# Antibody side chains at a mixed surface on a DUF3081 family protein

This site on a DUF3081 family protein posed a problem of mixed chemistry. Aromatic and aliphatic side chains lay among acids, bases and exposed backbone, so an antibody Fv had to cover the oily parts while accommodating the polar ones. All structures and outcomes here were computed, and none should be taken as a laboratory result.

Target sequence: MDNKLTIKEFLRVFDCVRSSGKLLDNRYVLDEISAWHDYDGYTCWLGYKDVTVTLMFHGSLKIEFDKSSNYSDFTNQCLAMITANHSVKES

Starting Fv: VH: EVQLVESGAEVKKPGASVKVSCKASGYTVGDYELTWVRQAPGQGLEWMGWILSKRGLINYAQRLQGRVTMTTDTSTSTAYMELRSLRSDDTAVYYCARSPTLIEFIRPDTFFPWGQGTLVTVSS VL: DIQMTQSPSSLSASVGDRVTITCRASQSDNSIYNWYQQKPGKAPKLLISAAFFLQSGVPSRFSGSGSGTDFTLTISSLQPDDFATYYCQQDYNGTLTFGQGTKLEIK

Computed backbone of the complex, before any changes:
Amino acid sequence: MDNKLTIKEFLRVFDCVRSSGKLLDNRYVLDEISAWHDYDGYTCWLGYKDVTVTLMFHGSLKIEFDKSSNYSDFTNQCLAMITANHSVKES
Amino acid sequence: EVQLVESGAEVKKPGASVKVSCKASGYTVGDYELTWVRQAPGQGLEWMGWILSKRGLINYAQRLQGRVTMTTDTSTSTAYMELRSLRSDDTAVYYCARSPTLIEFIRPDTFFPWGQGTLVTVSS
Amino acid sequence: DIQMTQSPSSLSASVGDRVTITCRASQSDNSIYNWYQQKPGKAPKLLISAAFFLQSGVPSRFSGSGSGTDFTLTISSLQPDDFATYYCQQDYNGTLTFGQGTKLEIK
């Protein structure tokens, strides 16, 4: 049974990590969640321990992990991050 | 400044084909996804398809599959949409639009232009 | 496969009113939802991307919310420039579907 991260949740977490995270080796990191994209912005990733979630443009999420406990931790942290940063402002 | 300029209005007979051009300035048309949308008079928006030439990706609306071809010419920075076997219910304004990337989707920092629209009238 | 139903199909409102337009998808799979504004004789304009992100140059009185199958566009205090037709749009694995539109008119 997967607790599926939705594309909307992915994008909101991605935005939070890029907005508030620190840039390390071409990846933004916030609360152990990393966010990066390819050279043209049509593929985006979120990373957390052994969890990698890939969003392709127009596509579905591809979720990869070895330990399901890491994926559960990841999804809980993602939801907490979105809730804590609900009042995202336009620039 | 990024702009999309479409070709002029067309009057066609049923059974003919139309090829609408969409010239991009301020960027190279094949580097970003381009979406085609049409709107019949007094009606809503209908998605026709999109093309992302840089990645070799195209997707057409199912109801138009087999009748539509979308291409780009990077040397002239022009996209084309060809619709074949025209019918009277293909009468519409045809728009091209530059679609945002995923990054631009979240925090857009540029303008996403639409063409001015091309009226194609199909009548006997 | 996925159908987008907007309501209302038309709406009359006064300047200063709070306006809410809703969009329902027949299935809430992993999809991207956008909102567009279109004025007569003009091309559509993207207002809200991914049901949440306000586009550059769009006034802050516009907002998007919702989850699952139900999404809303809200105009907190209607201005004269806001009288237009509004479309929701779903992107499901690269297949795009527009709602039928909501025409917002001056009372």

Numbering runs sequentially along each chain. Antibody residues are marked VH or VL, and unmarked residues belong to the target.

At the outset, VH CDR-H3 lay between a helix carrying Leu11, Phe14 and Asp15 and the segments around Tyr42 and Phe57. VL touched the same helix, and both chains met His58. Each variant was built on the best design so far, called the reference, and compared with it.

(1) Replacing VH arginine 55 to phenylalanine, VH arginine 107 to aspartate and VH phenylalanine 111 to arginine gave a variant that ranked higher. VH position 55 traded salt bridges with Asp38 and Asp40, and a hydrogen bond to Thr43, for packing against Tyr42. VH position 107 gave up its bridge to Asp15, while VH position 111 still made no lasting contact. Exposed salt bridges compete with water, so covering an aromatic ring may have been worth more. All three replacements were carried forward.

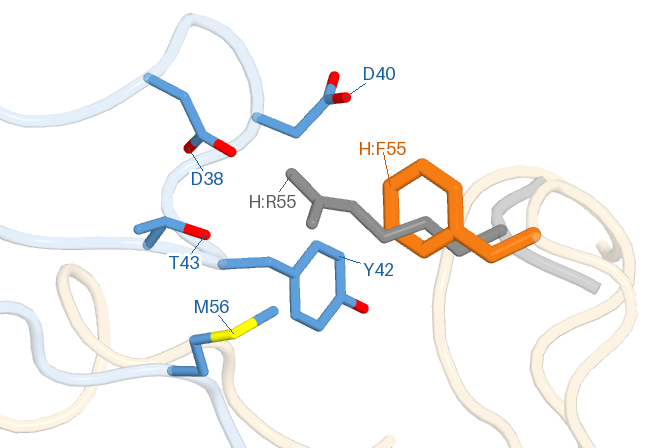
VH arginine 55 to phenylalanine near Asp38, Asp40 and Tyr42, with the old side chain gray, the new one orange and target residues blue. The close-ups each come from a single predicted structure, whose polar contacts are dashed; the text goes by what most predictions agree on, which may be fewer bonds.

(2) VH threonine 101 to asparagine, VH glutamate 104 to aspartate and VH phenylalanine 105 to leucine left the ranking about level. VH Asn101 added a hydrogen bond to the Asp40 backbone, but VH Ile103 lost its backbone bond to Gly41, and the two may have cancelled. The other replacements scarcely met the target. The reference stayed.

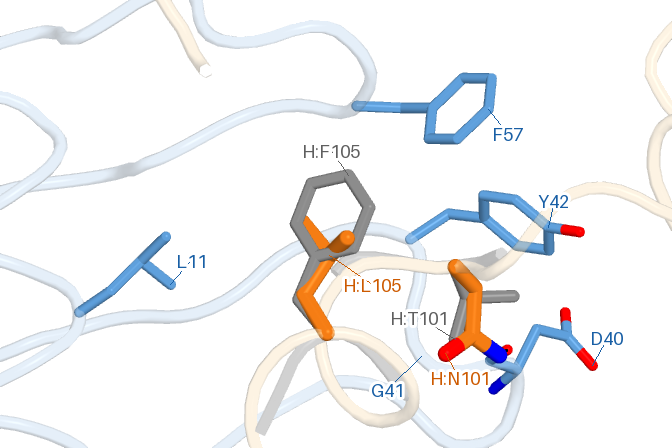
VH threonine 101 to asparagine and VH phenylalanine 105 to leucine, with Leu11, Asp40 and Gly41.

(3) With VH phenylalanine 55 to glycine, VL alanine 50 to phenylalanine and VL glycine 94 to aspartate, predicted affinity was much lower. Glycine removed the packing on Tyr42, and VL Asp94 only grazed Phe57 and His58. VL Phe50 reached Ile7 and Leu11, but VL Ile32 and VH Ile106 lost their respective contacts there, suggesting that the ring displaced its neighbours.

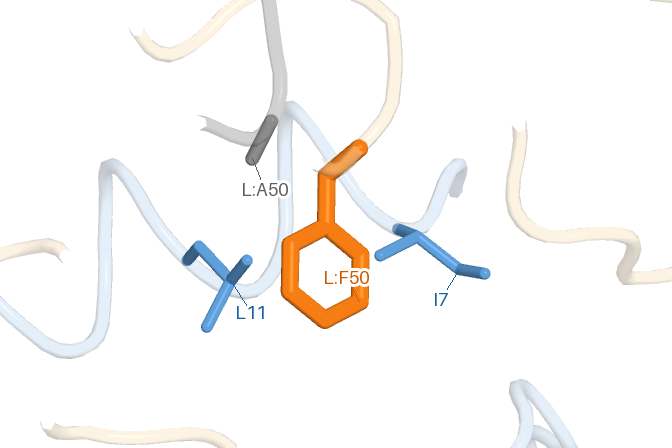
VL alanine 50 to phenylalanine beside Ile7 and Leu11.

(4) The variant combining VH glutamate 33 to tyrosine, VL alanine 51 to aspartate and VL phenylalanine 52 to glutamine ranked far lower. VL Asp51 formed a salt bridge with Lys8, and VL Gln52 bonded to that residue's backbone. VH Tyr33, however, lacked the glutamate's hydrogen bond to His58, and it packed on Tyr42 while VH Leu52 and VH Phe55 no longer did. Crowding and the missing bond were both plausible costs.

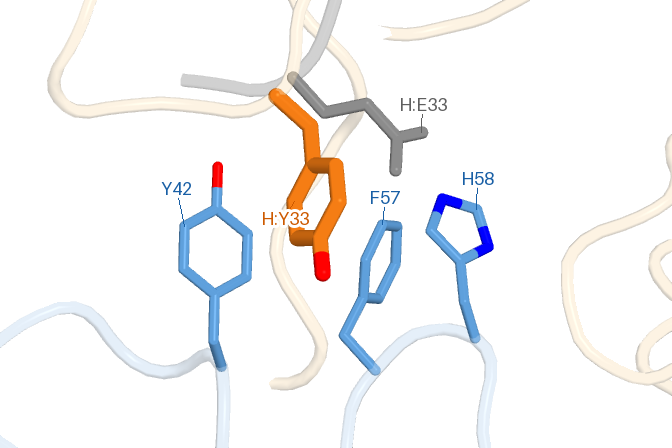
VH glutamate 33 to tyrosine among Tyr42, Phe57 and His58.

(5) VH aspartate 31 to serine, VH leucine 52 to phenylalanine and VH leucine 102 to serine sharply lowered predicted affinity. VH Leu102 had packed against Tyr42, Cys44, Leu55, Met56 and Phe57 and made a backbone hydrogen bond with Gly41. Serine touched only Tyr42, probably leaving a hydrophobic pocket unfilled. The other two positions kept their contacts, although VH Phe55 came away from Tyr42.

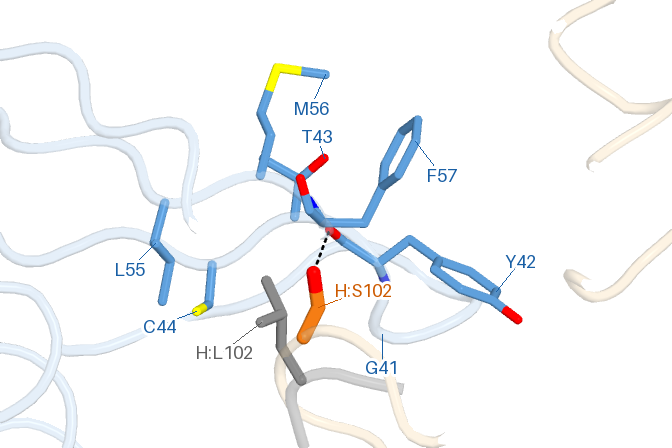
VH leucine 102 to serine, with Tyr42, Cys44, Leu55, Met56 and Phe57.

(6) Together, VH phenylalanine 55 to arginine, VH leucine 102 to phenylalanine, VH isoleucine 103 to glutamate and VL phenylalanine 53 to leucine ranked far below the reference. VH Arg55 recovered its salt bridges and VH Glu103 paired with Arg18, but the glutamate abandoned Phe14, Gly41 and Cys44. VH Phe102 lost Met56 and Phe57, and VL Leu53 lost the ring's packing on Leu11, Arg12 and Asp15. Charge pairing apparently could not repay so much lost packing.

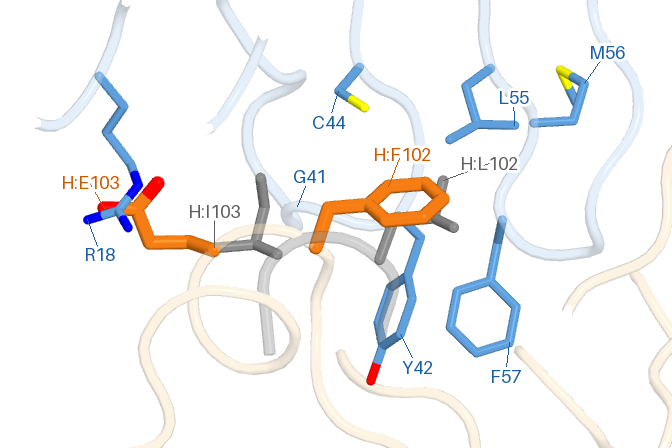
VH leucine 102 to phenylalanine and VH isoleucine 103 to glutamate, with Arg18, Tyr42 and Cys44.

(7) Predicted affinity was lower after VH leucine 52 to phenylalanine, VH isoleucine 103 to leucine and VL alanine 51 to glutamine. Both VH positions kept their partners, and VL Gln51 merely brushed Leu11. The losses lay nearby: VH Phe55 left Tyr42, and VL Gly66 lost its backbone hydrogen bond to Lys8. Small changes of shape may have disturbed the neighbours, though no single replacement could be blamed.

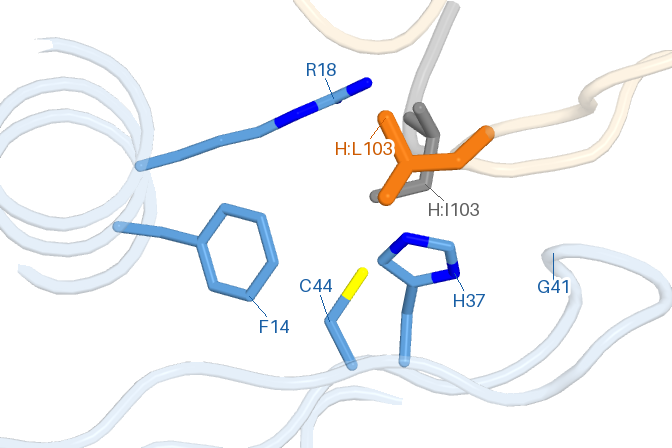
VH isoleucine 103 to leucine beside Phe14, His37, Gly41 and Cys44.

(8) VH phenylalanine 105 to leucine, VL aspartate 29 to serine and VL threonine 95 to valine produced a higher-ranking variant. The contacts did not explain this: VH position 105 only skimmed Leu11 before and after, and neither VL position held a steady contact. This variant became the reference.

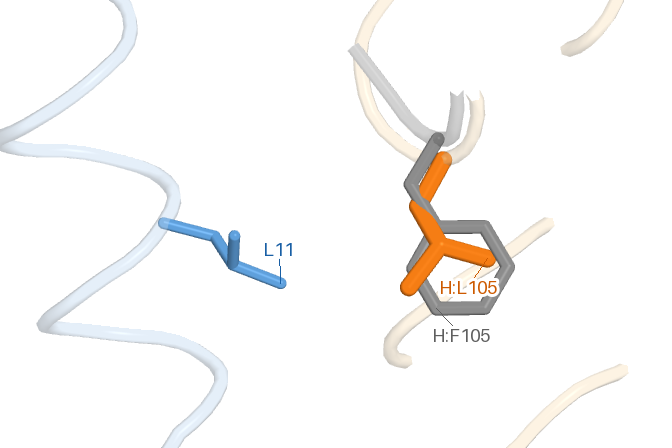
VH phenylalanine 105 to leucine near Leu11.

(9) VH leucine 102 to arginine, VH isoleucine 103 to glutamate and VH isoleucine 106 to leucine ranked much lower. VH Arg102 lost Cys44, Met56 and Phe57, while VH Glu103 again gained Arg18 at the expense of Phe14 and Cys44. VH Leu106 preserved its packing on the helix. Both backbone bonds to Gly41 survived, so the likelier problem was placing charges against nonpolar surface.

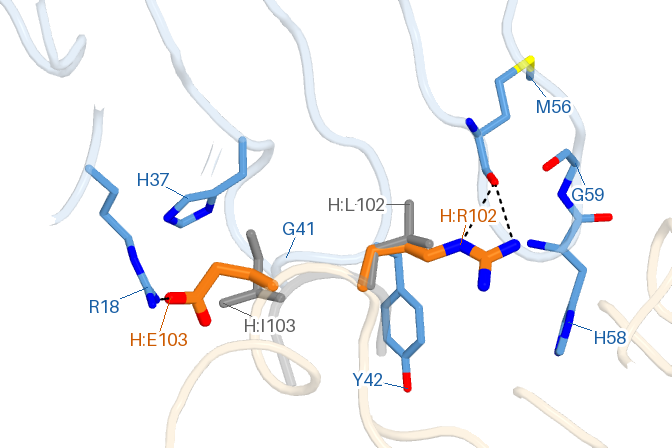
VH leucine 102 to arginine and VH isoleucine 103 to glutamate, with Arg18, His37, Tyr42 and Met56.

(10) A variant with VH glutamate 33 to arginine, VH leucine 102 to valine, VL alanine 51 to proline and VL phenylalanine 52 to tyrosine ranked far lower. It could not be placed reliably on the target, so its contacts were unknown. Reversing the charge beside His58, shortening the pocket residue or constraining the VL loop could each have contributed.

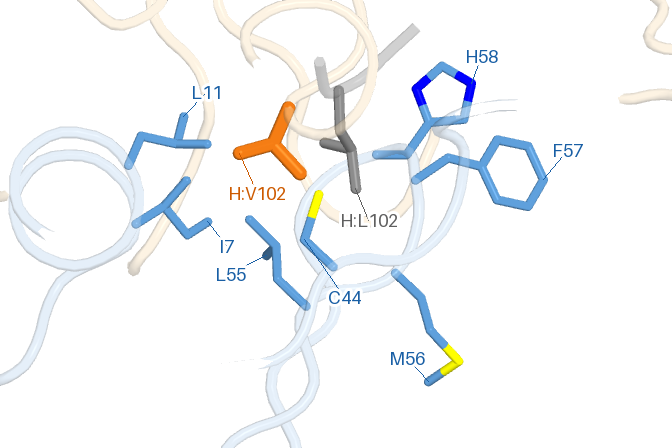
VH leucine 102 to valine, overlaid on the reference pose near Cys44, Leu55, Met56 and Phe57.

(11) Predicted affinity was essentially unchanged by VH aspartate 31 to asparagine, VH leucine 102 to isoleucine and VL phenylalanine 52 to isoleucine. VH Ile102 kept every contact of the leucine, suggesting that the pocket accepted either isomer. VL Ile52 still packed on Lys8 and Arg12 and added Glu90, while VH position 31 remained marginal. The reference was retained.

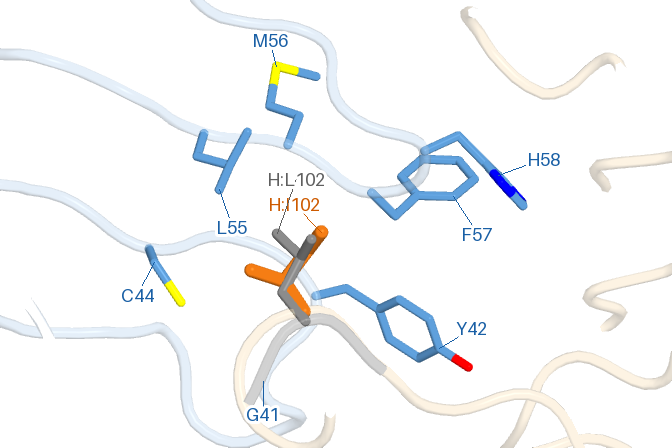
VH leucine 102 to isoleucine among Tyr42, Cys44, Leu55, Met56 and Phe57.

(12) VH lysine 54 to tyrosine, VH threonine 101 to serine and VH leucine 102 to phenylalanine brought a large drop in rank. VH position 54 lost its salt bridge to Asp40, although VH Ser101 bonded to that residue's backbone. VH Phe102 reached Leu11 and His58 but left Phe57, and VH Ile103 lost its backbone bond to Gly41. As in variant 6, the ring may have been too bulky to sit as leucine did.

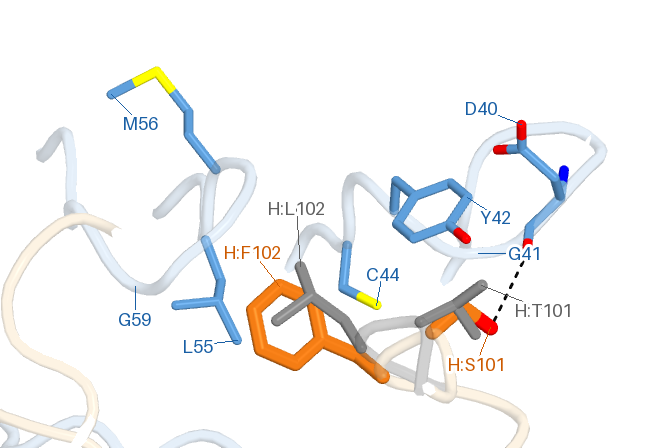
VH leucine 102 to phenylalanine and VH threonine 101 to serine, with Asp40, Gly41, Tyr42 and Met56.

(13) With VH leucine 52 to phenylalanine, VH phenylalanine 112 to alanine and VL asparagine 93 to tyrosine, the variant ranked about equally. VL Tyr93 kept the backbone bond to His58 and added packing on Ser60, while VH position 112 stayed clear of the target. VH Phe52 lost Phe57 and, as in variants 5 and 7, VH Phe55 lost Tyr42, suggesting that the two rings competed for space. Nothing was carried forward.

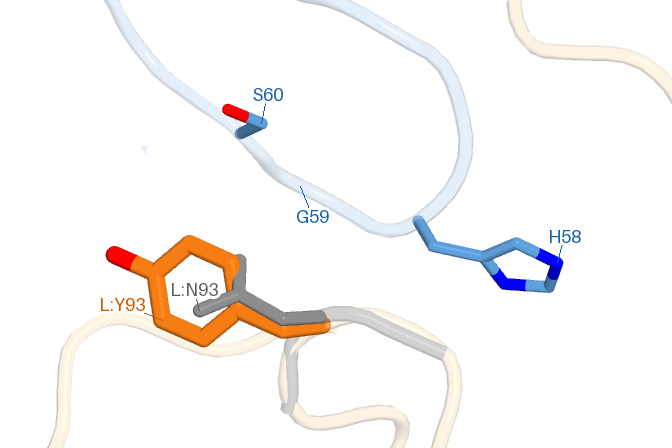
VL asparagine 93 to tyrosine beside His58, Gly59 and Ser60.

(14) VH threonine 101 to asparagine, VH glutamate 104 to aspartate and VL tyrosine 33 to phenylalanine made little difference to predicted affinity. The exchange in variant 2 recurred, with VH Asn101 gaining the Asp40 backbone and VH Ile103 losing Gly41. The other two positions had no persistent contacts, and the reference stood.

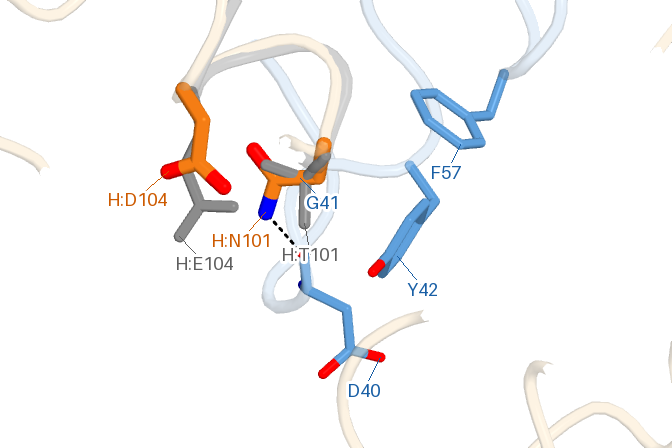
VH threonine 101 to asparagine and VH glutamate 104 to aspartate, with Asp40, Gly41 and Tyr42.

(15) The ranking held about steady with VH aspartate 31 to alanine, VL isoleucine 32 to leucine and VL alanine 50 to valine. VL Val50 packed on Lys8 and Leu11, whereas VL Leu32 kept Ile7 and His58 but lost Gly59. VH position 31 still only grazed Tyr42. These modest shifts may have balanced out, and none was kept.

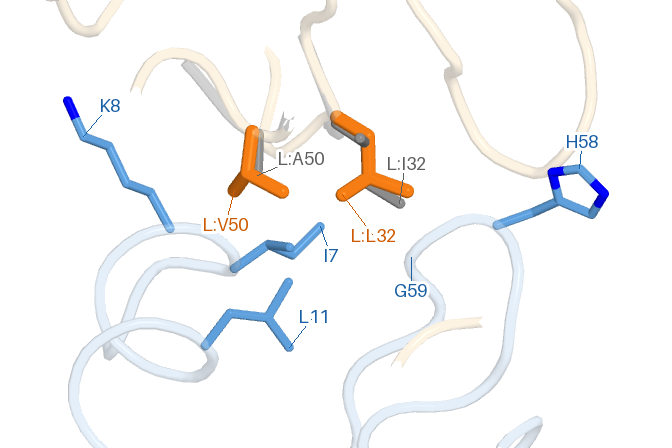
VL isoleucine 32 to leucine and VL alanine 50 to valine, with Ile7, Lys8, Leu11 and His58.

(16) Predicted affinity was far lower with VH tryptophan 50 to glutamine, VH leucine 102 to serine, VH isoleucine 103 to tryptophan and VL tyrosine 92 to threonine. VH Ser102 bonded to the Tyr42 and Leu55 backbones but again gave up most of the pocket. VH Trp103 kept its packing partners without the backbone bond to Gly41. VH Gln50 bonded to His58 but lost Phe57, and VL position 92 lost a faint contact. New hydrogen bonds seemed a poor substitute for nonpolar burial.

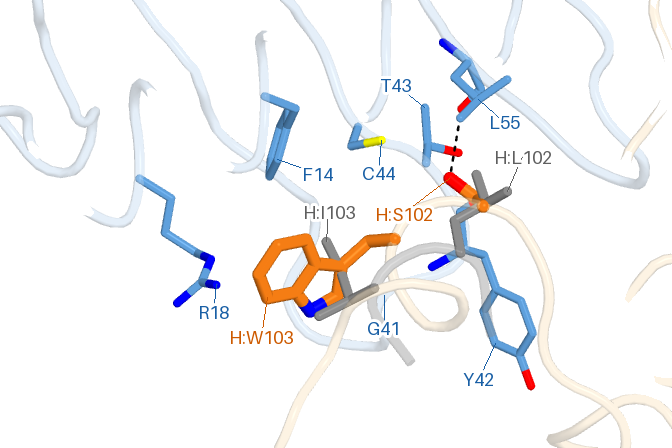
VH leucine 102 to serine and VH isoleucine 103 to tryptophan, with Phe14, Tyr42, Cys44 and Leu55.

(17) VH leucine 52 to isoleucine, VH leucine 102 to isoleucine and VL serine 31 to arginine ranked alongside the reference, which remained in place. Both isoleucines preserved the leucines' contacts, and VL position 31 still only brushed Ile7. This supported the reading of variant 11 that size and nonpolar character mattered more at VH position 102 than branching.

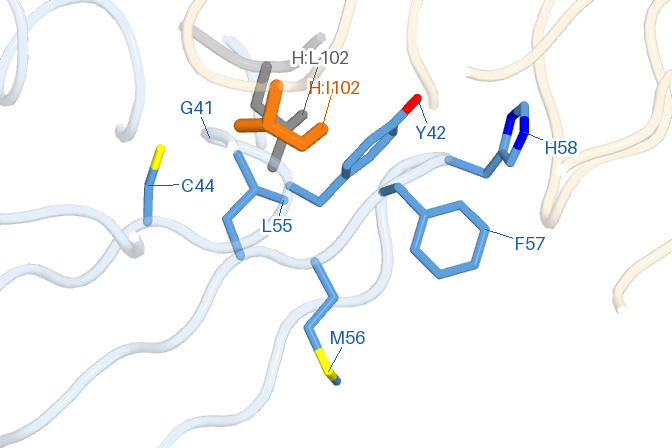
VH leucine 102 to isoleucine, with Gly41, Tyr42, Cys44, Leu55 and Phe57.

(18) VH tyrosine 32 to arginine, VH threonine 101 to asparagine, VH phenylalanine 112 to valine and VL tyrosine 33 to phenylalanine gave higher predicted affinity. VH Arg32 turned a glancing contact with Tyr42 into a hydrogen bond. VH Asn101 again bonded to the Asp40 backbone, while VH Ile103 lost Gly41 and Cys44. Because VH Asn101 and VL Phe33 had brought no gain in variant 14, the arginine was a plausible contributor. It was not isolated, however, since the variants also differed at VH positions 104 and 112, both out of steady contact. All four replacements were kept.

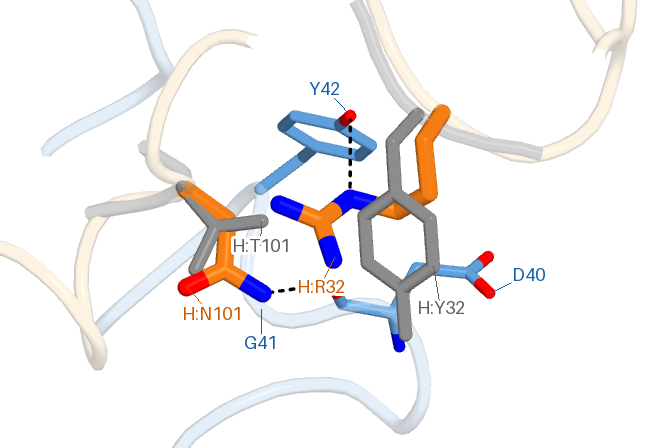
VH threonine 101 to asparagine and VH tyrosine 32 to arginine, with Asp40, Gly41 and Tyr42.

The best design overall was variant 18, which also carried the replacements from variants 1 and 8. It ranked far higher than the starting Fv, and its interface was predicted with confidence.

Final Fv: VH: EVQLVESGAEVKKPGASVKVSCKASGYTVGDRELTWVRQAPGQGLEWMGWILSKFGLINYAQRLQGRVTMTTDTSTSTAYMELRSLRSDDTAVYYCARSPNLIELIDPDTRVPWGQGTLVTVSS VL: DIQMTQSPSSLSASVGDRVTITCRASQSSNSIFNWYQQKPGKAPKLLISAAFFLQSGVPSRFSGSGSGTDFTLTISSLQPDDFATYYCQQDYNGVLTFGQGTKLEIK

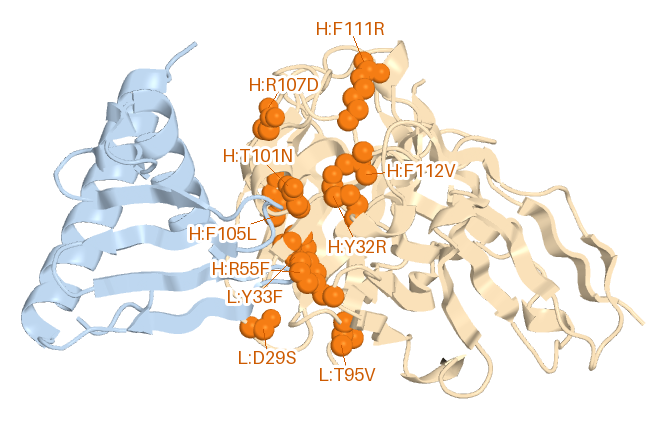
The final complex, with the target pale blue, the Fv pale orange and side chains that differ from the start as orange spheres.

Since replacements always came in groups, the preferences of single positions remained inferences. The predictions most clearly favored leucine or isoleucine at VH position 102, filling the pocket formed by Tyr42, Cys44, Leu55, Met56 and Phe57, with a backbone bond to Gly41. Every variant with serine, valine, arginine or phenylalanine there ranked far lower. They also favored VH Ile103 against Phe14 and His37, with VH Ile106 and VL Phe53 covering the helix around Leu11.

Around Tyr42, the favored arrangement was an aromatic ring at VH position 55, an aliphatic neighbour at VH position 52 and possibly a hydrogen bond from VH Arg32. It retained VH Lys54 on Asp40, along with VH Glu33, VH Trp50, VL Asp91 and the VL Asn93 backbone on His58. The changes to avoid, as predicted, were those that crowded these neighbours or exchanged nonpolar packing for extra salt bridges and hydrogen bonds.